# Designing a minibinder against an arthropod thioredoxin

The target was a mitochondrial-like thioredoxin from an arthropod, possibly one domain of a longer protein. The site took in an edge of its β-sheet, the flanking helices and nearby loops. All structures and binding effects here were computed, so none should be taken as an experimental finding.

Target sequence: SYTLKFIYSWCGPCKILEPRLETIIGSKNDKVHLAKVDIDANAELAMQYNVSEAVPHVIAYKNGQKESSFIGVQDQDQIESFVNKLIGS

Starting binder, 74 residues: MKEIKITLREKGGRVVARVTFLKGGKEFSIEDQAEVLAIVLLNFDDFPIETDEDIDEDELIRATNARKKALKAQ

The binder's first strand paired with target Leu34, Lys36 and Asp38, while its second and third helices reached the region around target Tyr61 and Gly64. Each mutant was built on, and compared with, the best design so far, called the current lead. Substitutions always refer to the binder.

## The first strand and its neighbors

I6Y + R9L + R67H was predicted to impair binding severely. Binder Ile6 had made backbone hydrogen bonds to target Lys36 and Asp38, whereas both arginines had only grazed the target. A bulky tyrosine may have disturbed the strand pairing, but the model could not place this mutant reliably, leaving the cause open.

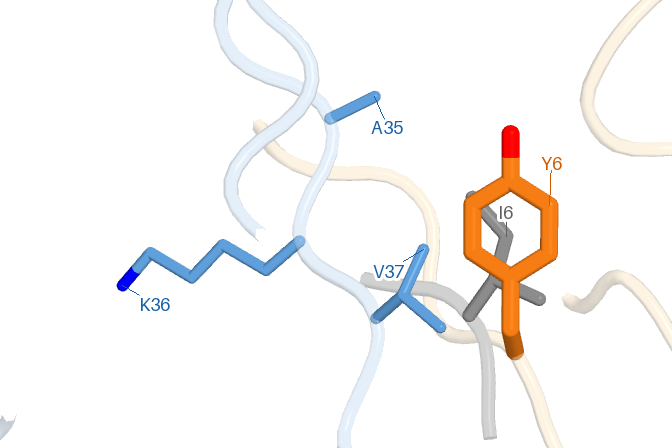
I6Y near target Ala35, Lys36 and Val37, with the old side chain gray, the new one orange and target residues blue. Here and below, any dashes link polar atoms that lie close in one sampled model; the text counts only contacts that most of the models share.

M1Q + I4F + E35F was less likely to bind, by the model. Binder Met1 had rested against target Glu22, Ile25, Gly26 and Leu34; the more polar glutamine kept only Leu34. The strand slid, with binder Phe4 pairing to target Lys36 and Asp38 instead of Leu34 and Lys36. In the second helix, Phe35 traded a hydrogen bond to target Gly64 for contact with Tyr61.

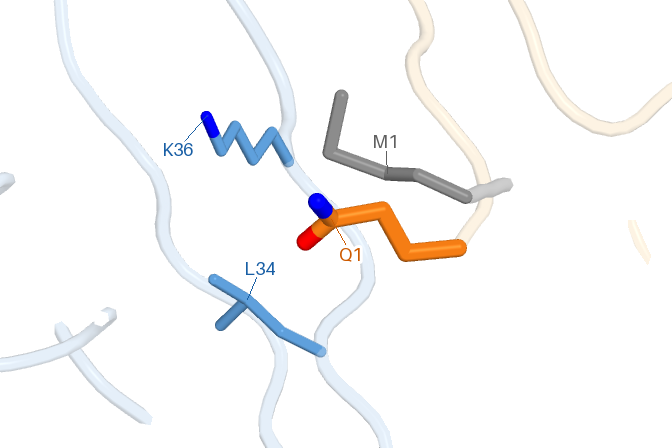
M1Q near target Leu34 and Lys36, with the old binder overlaid on the new pose.

K2P + L8M + D32A was computed to be strongly unfavorable, and no dependable complex emerged. Binder Lys2 had paired with target Leu34, Leu8 had touched target Val37, and Asp32 had lain against target His33. Proline lacks a backbone NH and suits strands poorly, making it a plausible but unproven culprit.

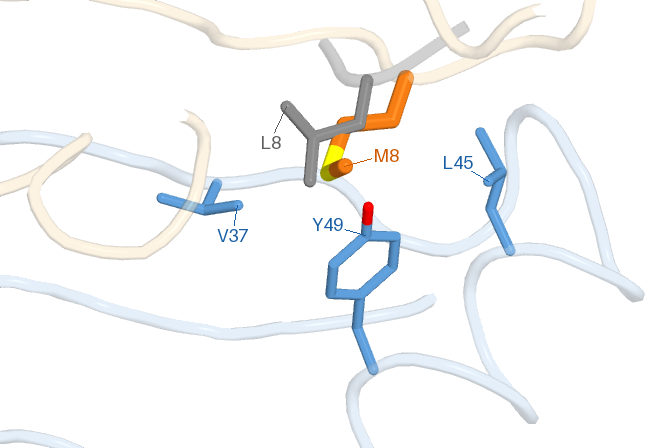
L8M near target Val37, Leu45 and Tyr49, with the mutant overlaid on the earlier pose.

## The Leu45 patch and the Gly64 loop

E10L + K23P + N43D was predicted to improve binding and became the current lead. Binder Glu10 had sat near the likewise negative target Glu44, while leucine instead packed against target Leu45. Replacing repulsion with hydrophobic contact probably helped, although the other substitutions, neither in steady contact with the target, could have contributed. The gain came even though binder Lys2 lost its backbone bond to target Leu34.

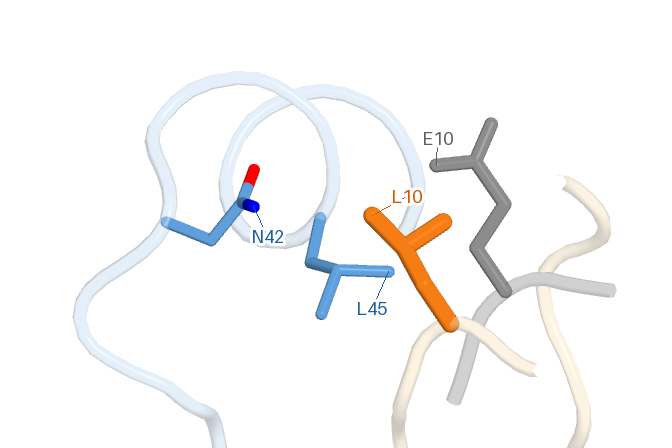
E10L near target Asn42 and Leu45, with the old binder overlaid on the new pose.

K5D + T20S + L71I was computed to be unfavorable. Binder Lys5 had brushed target Tyr8 and Lys36, but aspartate held no lasting contact, and position 20 stayed off the interface. Ile71, in the third helix, remained against target Gly64 and added a hydrogen bond to Gln65. However, the binder moved, and its Leu8 lost both target Asp38 and Tyr49.

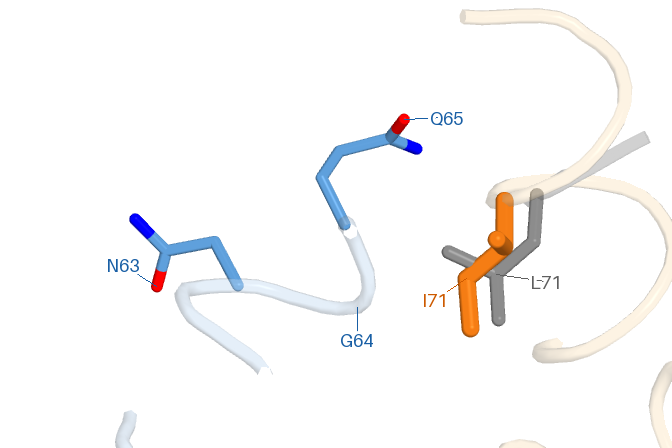
L71I near target Asn63, Gly64 and Gln65.

With I4L + Q33V, the model made binding much less likely. Binder Leu4 kept the backbone bonds to target Leu34 and Lys36, and position 33 touched the target steadily in neither form. Binder Asp32 lost target His33, and binder Arg67 lost target Asn63. These changes hardly explained so large a drop, though isoleucine's preference for strands may have mattered.

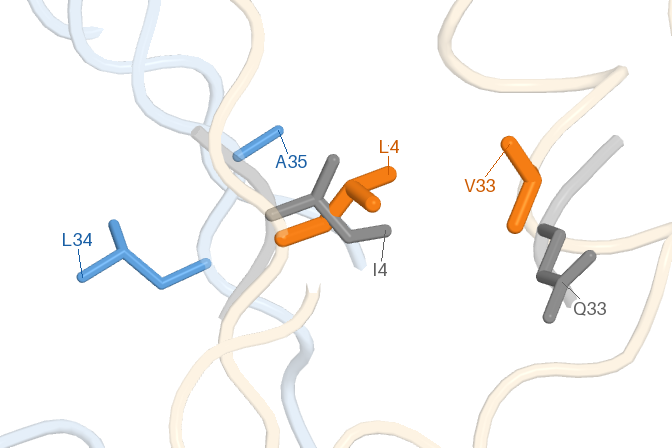
I4L and Q33V with target Leu34 and Ala35.

K2R + L8V + V40R was predicted to impair binding greatly and gave no trustworthy arrangement. Binder Lys2 had touched target Asp30, and Leu8 had reached target Asp38 and Tyr49. Binder Val40, in the second helix, had nestled against target Lys5 and Val37, where a long, positive arginine would probably be both crowded and repelled.

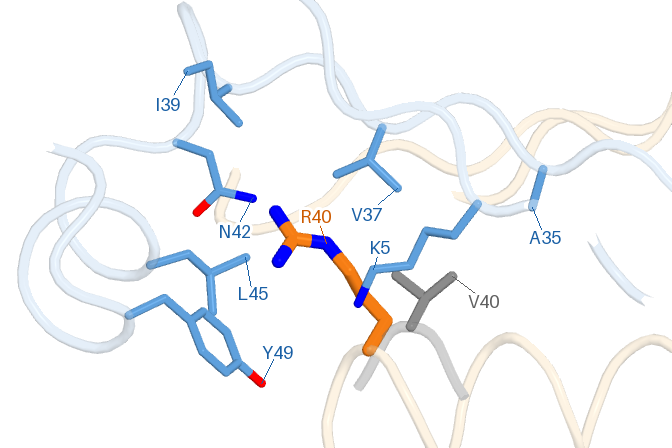
V40R among target Lys5, Ala35, Val37, Ile39, Asn42, Leu45 and Tyr49.

L8V + R18E was less likely to bind, by the model. The shorter binder Val8 touched target Leu45 but gave up Tyr49 and the backbone bond to Asp38, suggesting that leucine's reach helped seat the strand. Position 18 remained off the interface. The milder penalty hinted that L8V alone had not caused the preceding mutant's collapse.

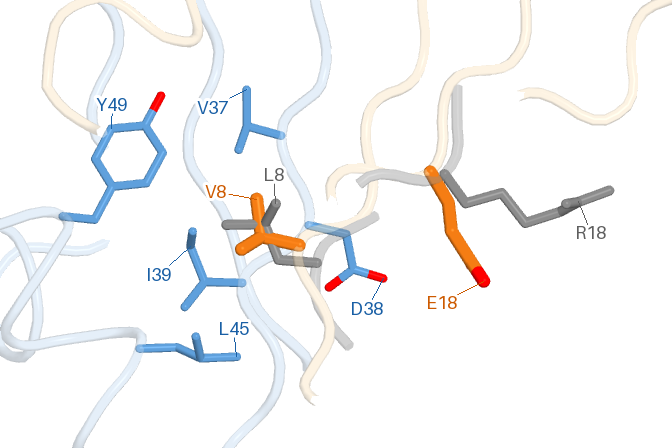
L8V and R18E with target Val37, Asp38, Ile39, Leu45 and Tyr49.

E35A + L71Y was computed to be unfavorable. Binder Glu35 had hydrogen-bonded to target Ser1 and the Gly64 backbone, which alanine's side chain could not do. Binder Tyr71 added target Asn63 to its Gly64 contact. Farther away, binder Leu8 lost its bond to target Asp38 and binder Leu10 left target Leu45.

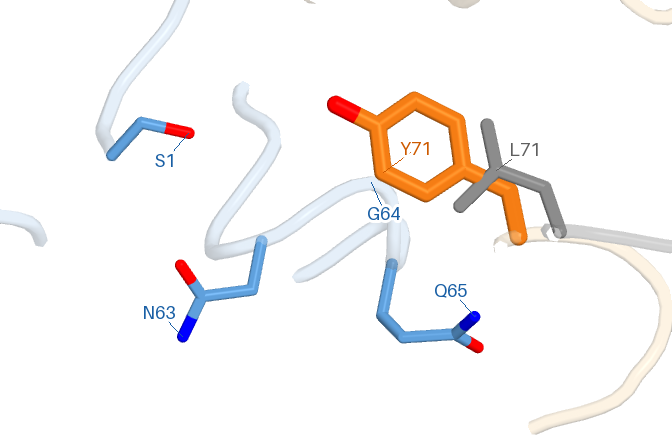
L71Y near target Ser1, Asn63, Gly64 and Gln65.

## Around His33 and Lys36

E3A + F28M was predicted to improve binding and was carried forward as the current lead. Binder Glu3 had formed a salt bridge with target Lys36 but also lay near negative target Glu22. Alanine dropped both interactions and kept contact with target Leu34. In a binder loop, flexible Met28 settled against target His33, which phenylalanine had only skimmed, and binder Lys2 regained its backbone bond to target Leu34. Less repulsion and a closer fit may together have outweighed the salt bridge.

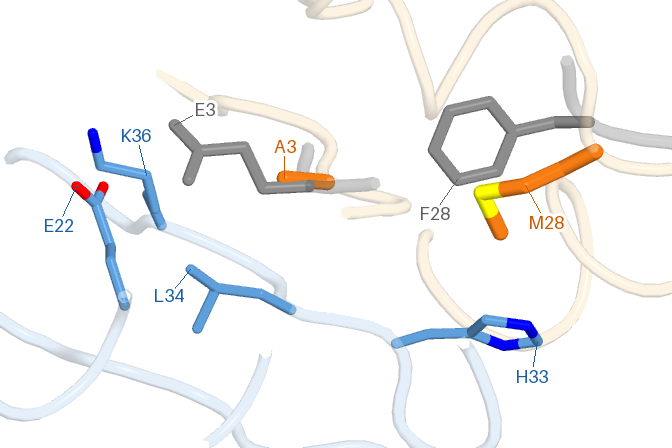
E3A and F28M with target Glu22, His33, Leu34 and Lys36.

K5D + L22V + D32E was far less likely to bind, by the model. The binder docked differently, with its Thr20 and Val22 now pairing to target Lys36 and Leu34. Binder Asp5 lost target Lys36, the longer Glu32 scarcely reached target His33, and Met1 left target Ile25 and Leu34. The new pairing appeared a poor replacement for the old.

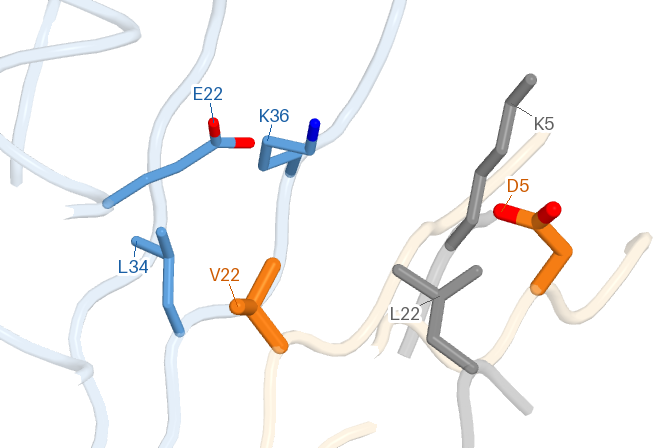
L22V and K5D with target Glu22, Leu34 and Lys36, the old binder overlaid on the new pose.

K5D + L71I, now without T20S, was computed to be unfavorable. Binder Asp5 stayed against target Lys36 and gained a hydrogen bond to Tyr8, while Ile71 kept target Gly64. Binder Val40 lost target Lys5. The contacts explained little, although aspartate is a weak strand former and here lay near the acidic target Asp38.

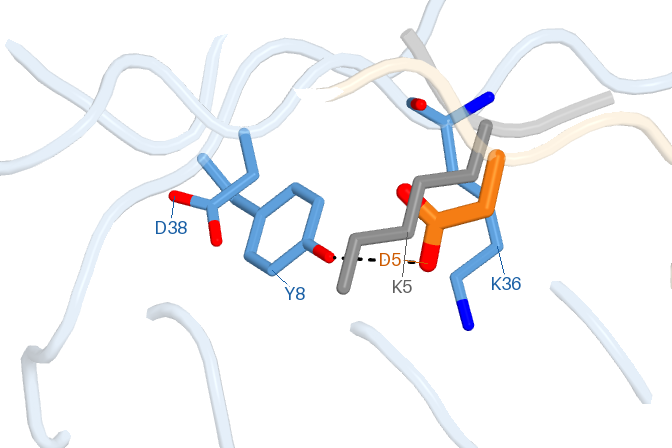
K5D near target Tyr8, Lys36 and Asp38.

The model predicted that K2E + I6W + Q74F would impair binding sharply. The pose changed, and binder positions 2 and 6 lost all steady contact, including their backbone pairing. Glutamate may have been repelled by target Asp30, and tryptophan, like tyrosine earlier, may have been too large. At the binder's C-terminus, Phe74 touched target Gln65 without the former hydrogen bond.

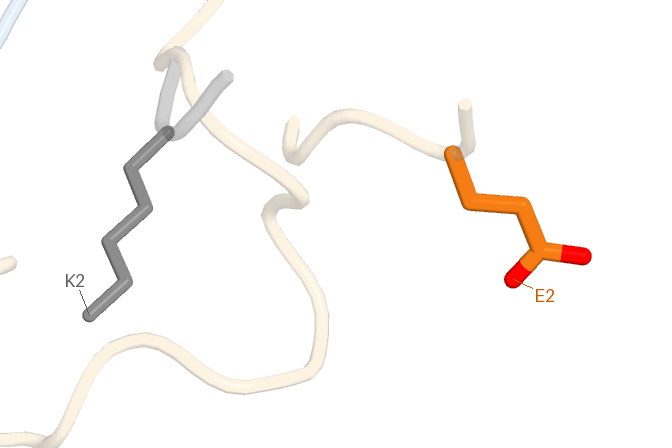
K2E, with the old binder overlaid on the new pose and no target residue close enough to draw.

## The second helix and the sheet

E35T + I39T was computed to be highly unfavorable. Binder Thr35 lost the hydrogen bonds to target Ser1 and Gly64. Binder Ile39 had spanned target Thr3, Tyr61 and Gly64, but the smaller, polar threonine kept only Tyr61. Neighboring binder Val36 and Val40 also lost target Ala35 and Val37, respectively, suggesting a loosened helix.

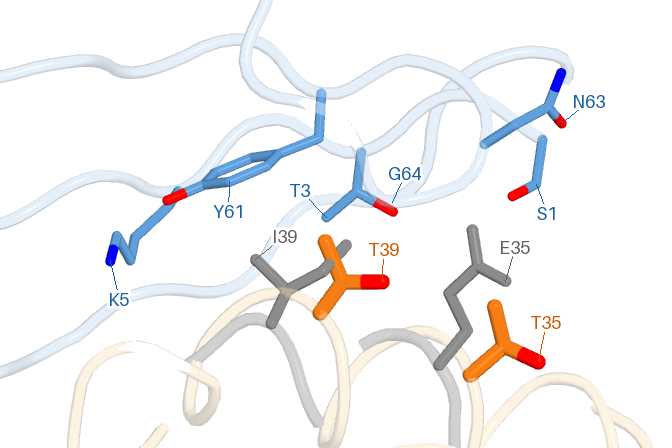
I39T and E35T with target Ser1, Thr3, Lys5, Tyr61, Asn63 and Gly64.

I4F + R9H was much less likely to bind, by the model. Binder Phe4 retained its backbone pairing, and His9, like arginine, only grazed target Leu45. Binder Phe44 gained target Gln48, while binder Leu8 lost its bond to target Asp38. This left the size of the penalty largely unexplained, though every mutant replacing Ile4 had fared worse.

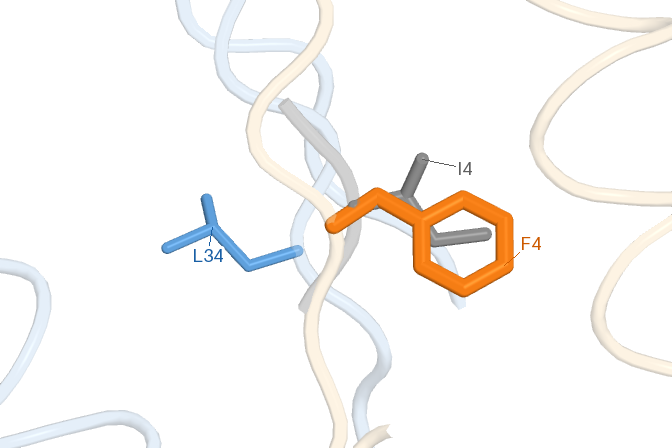
I4F beside target Leu34.

V15I + I39M + F47L was predicted to impair binding heavily. In the binder's second strand, position 15 swapped target Tyr49 for Leu45, and loop position 47 lost its faint contact with Tyr49. Binder Met39 kept isoleucine's partners, yet Val36 and Val40 again lost target Ala35 and Val37. Seeing this with both threonine and methionine suggested that isoleucine's shape helped seat the helix.

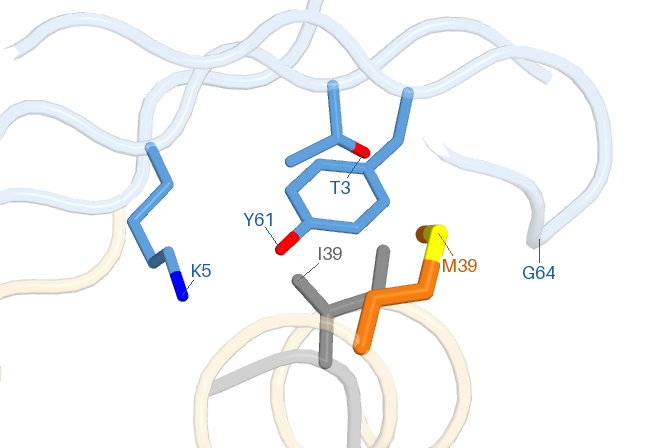
I39M near target Thr3, Lys5, Tyr61 and Gly64.

## The whole interface

The best design carried E10L + K23P + N43D and E3A + F28M. By the model, it was far more likely to bind than the starting binder, and its interface was predicted with confidence.

Final sequence: MKAIKITLRLKGGRVVARVTFLPGGKEMSIEDQAEVLAIVLLDFDDFPIETDEDIDEDELIRATNARKKALKAQ

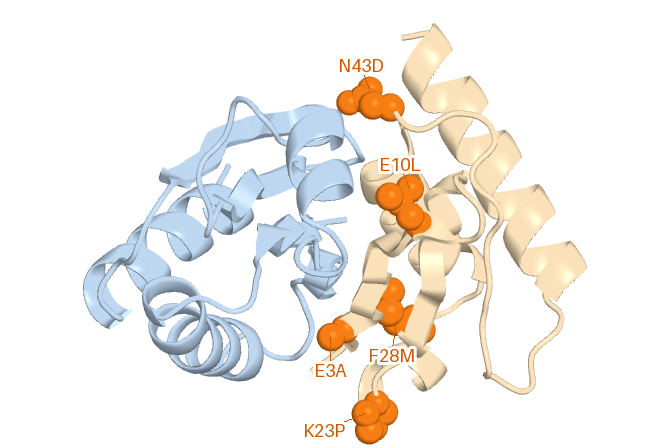
The final complex, with the target pale blue, the binder pale orange and side chains changed from the start shown as orange spheres.

## What this target wants from a binder

Because substitutions always came in groups, individual preferences remained inferences. The predictions favored a binder strand paired with target Leu34, Lys36 and Asp38, with Lys2 and Lys5 retained, isoleucines at 4 and 6, and small, neutral Ala3. They also favored hydrophobic cover: binder Met1 on target Ile25 and Leu34, Leu8 and Leu10 on target Leu45, Val15 on target Tyr49, and Met28 on target His33.

In the helices, the model preferred binder Glu35 as a hydrogen-bond partner for target Ser1 and Gly64, Ile39 against target Tyr61, compact Val40 against target Val37, and Leu71 against target Gly64.

It disfavored mutants with proline or large aromatics in the pairing strand, aspartate at binder position 5, a shorter side chain at 8, or arginine at 40. Designs also did better without acidic side chains facing target Glu22 and Glu44, and an added hydrogen bond or salt bridge did not by itself guarantee better predicted binding.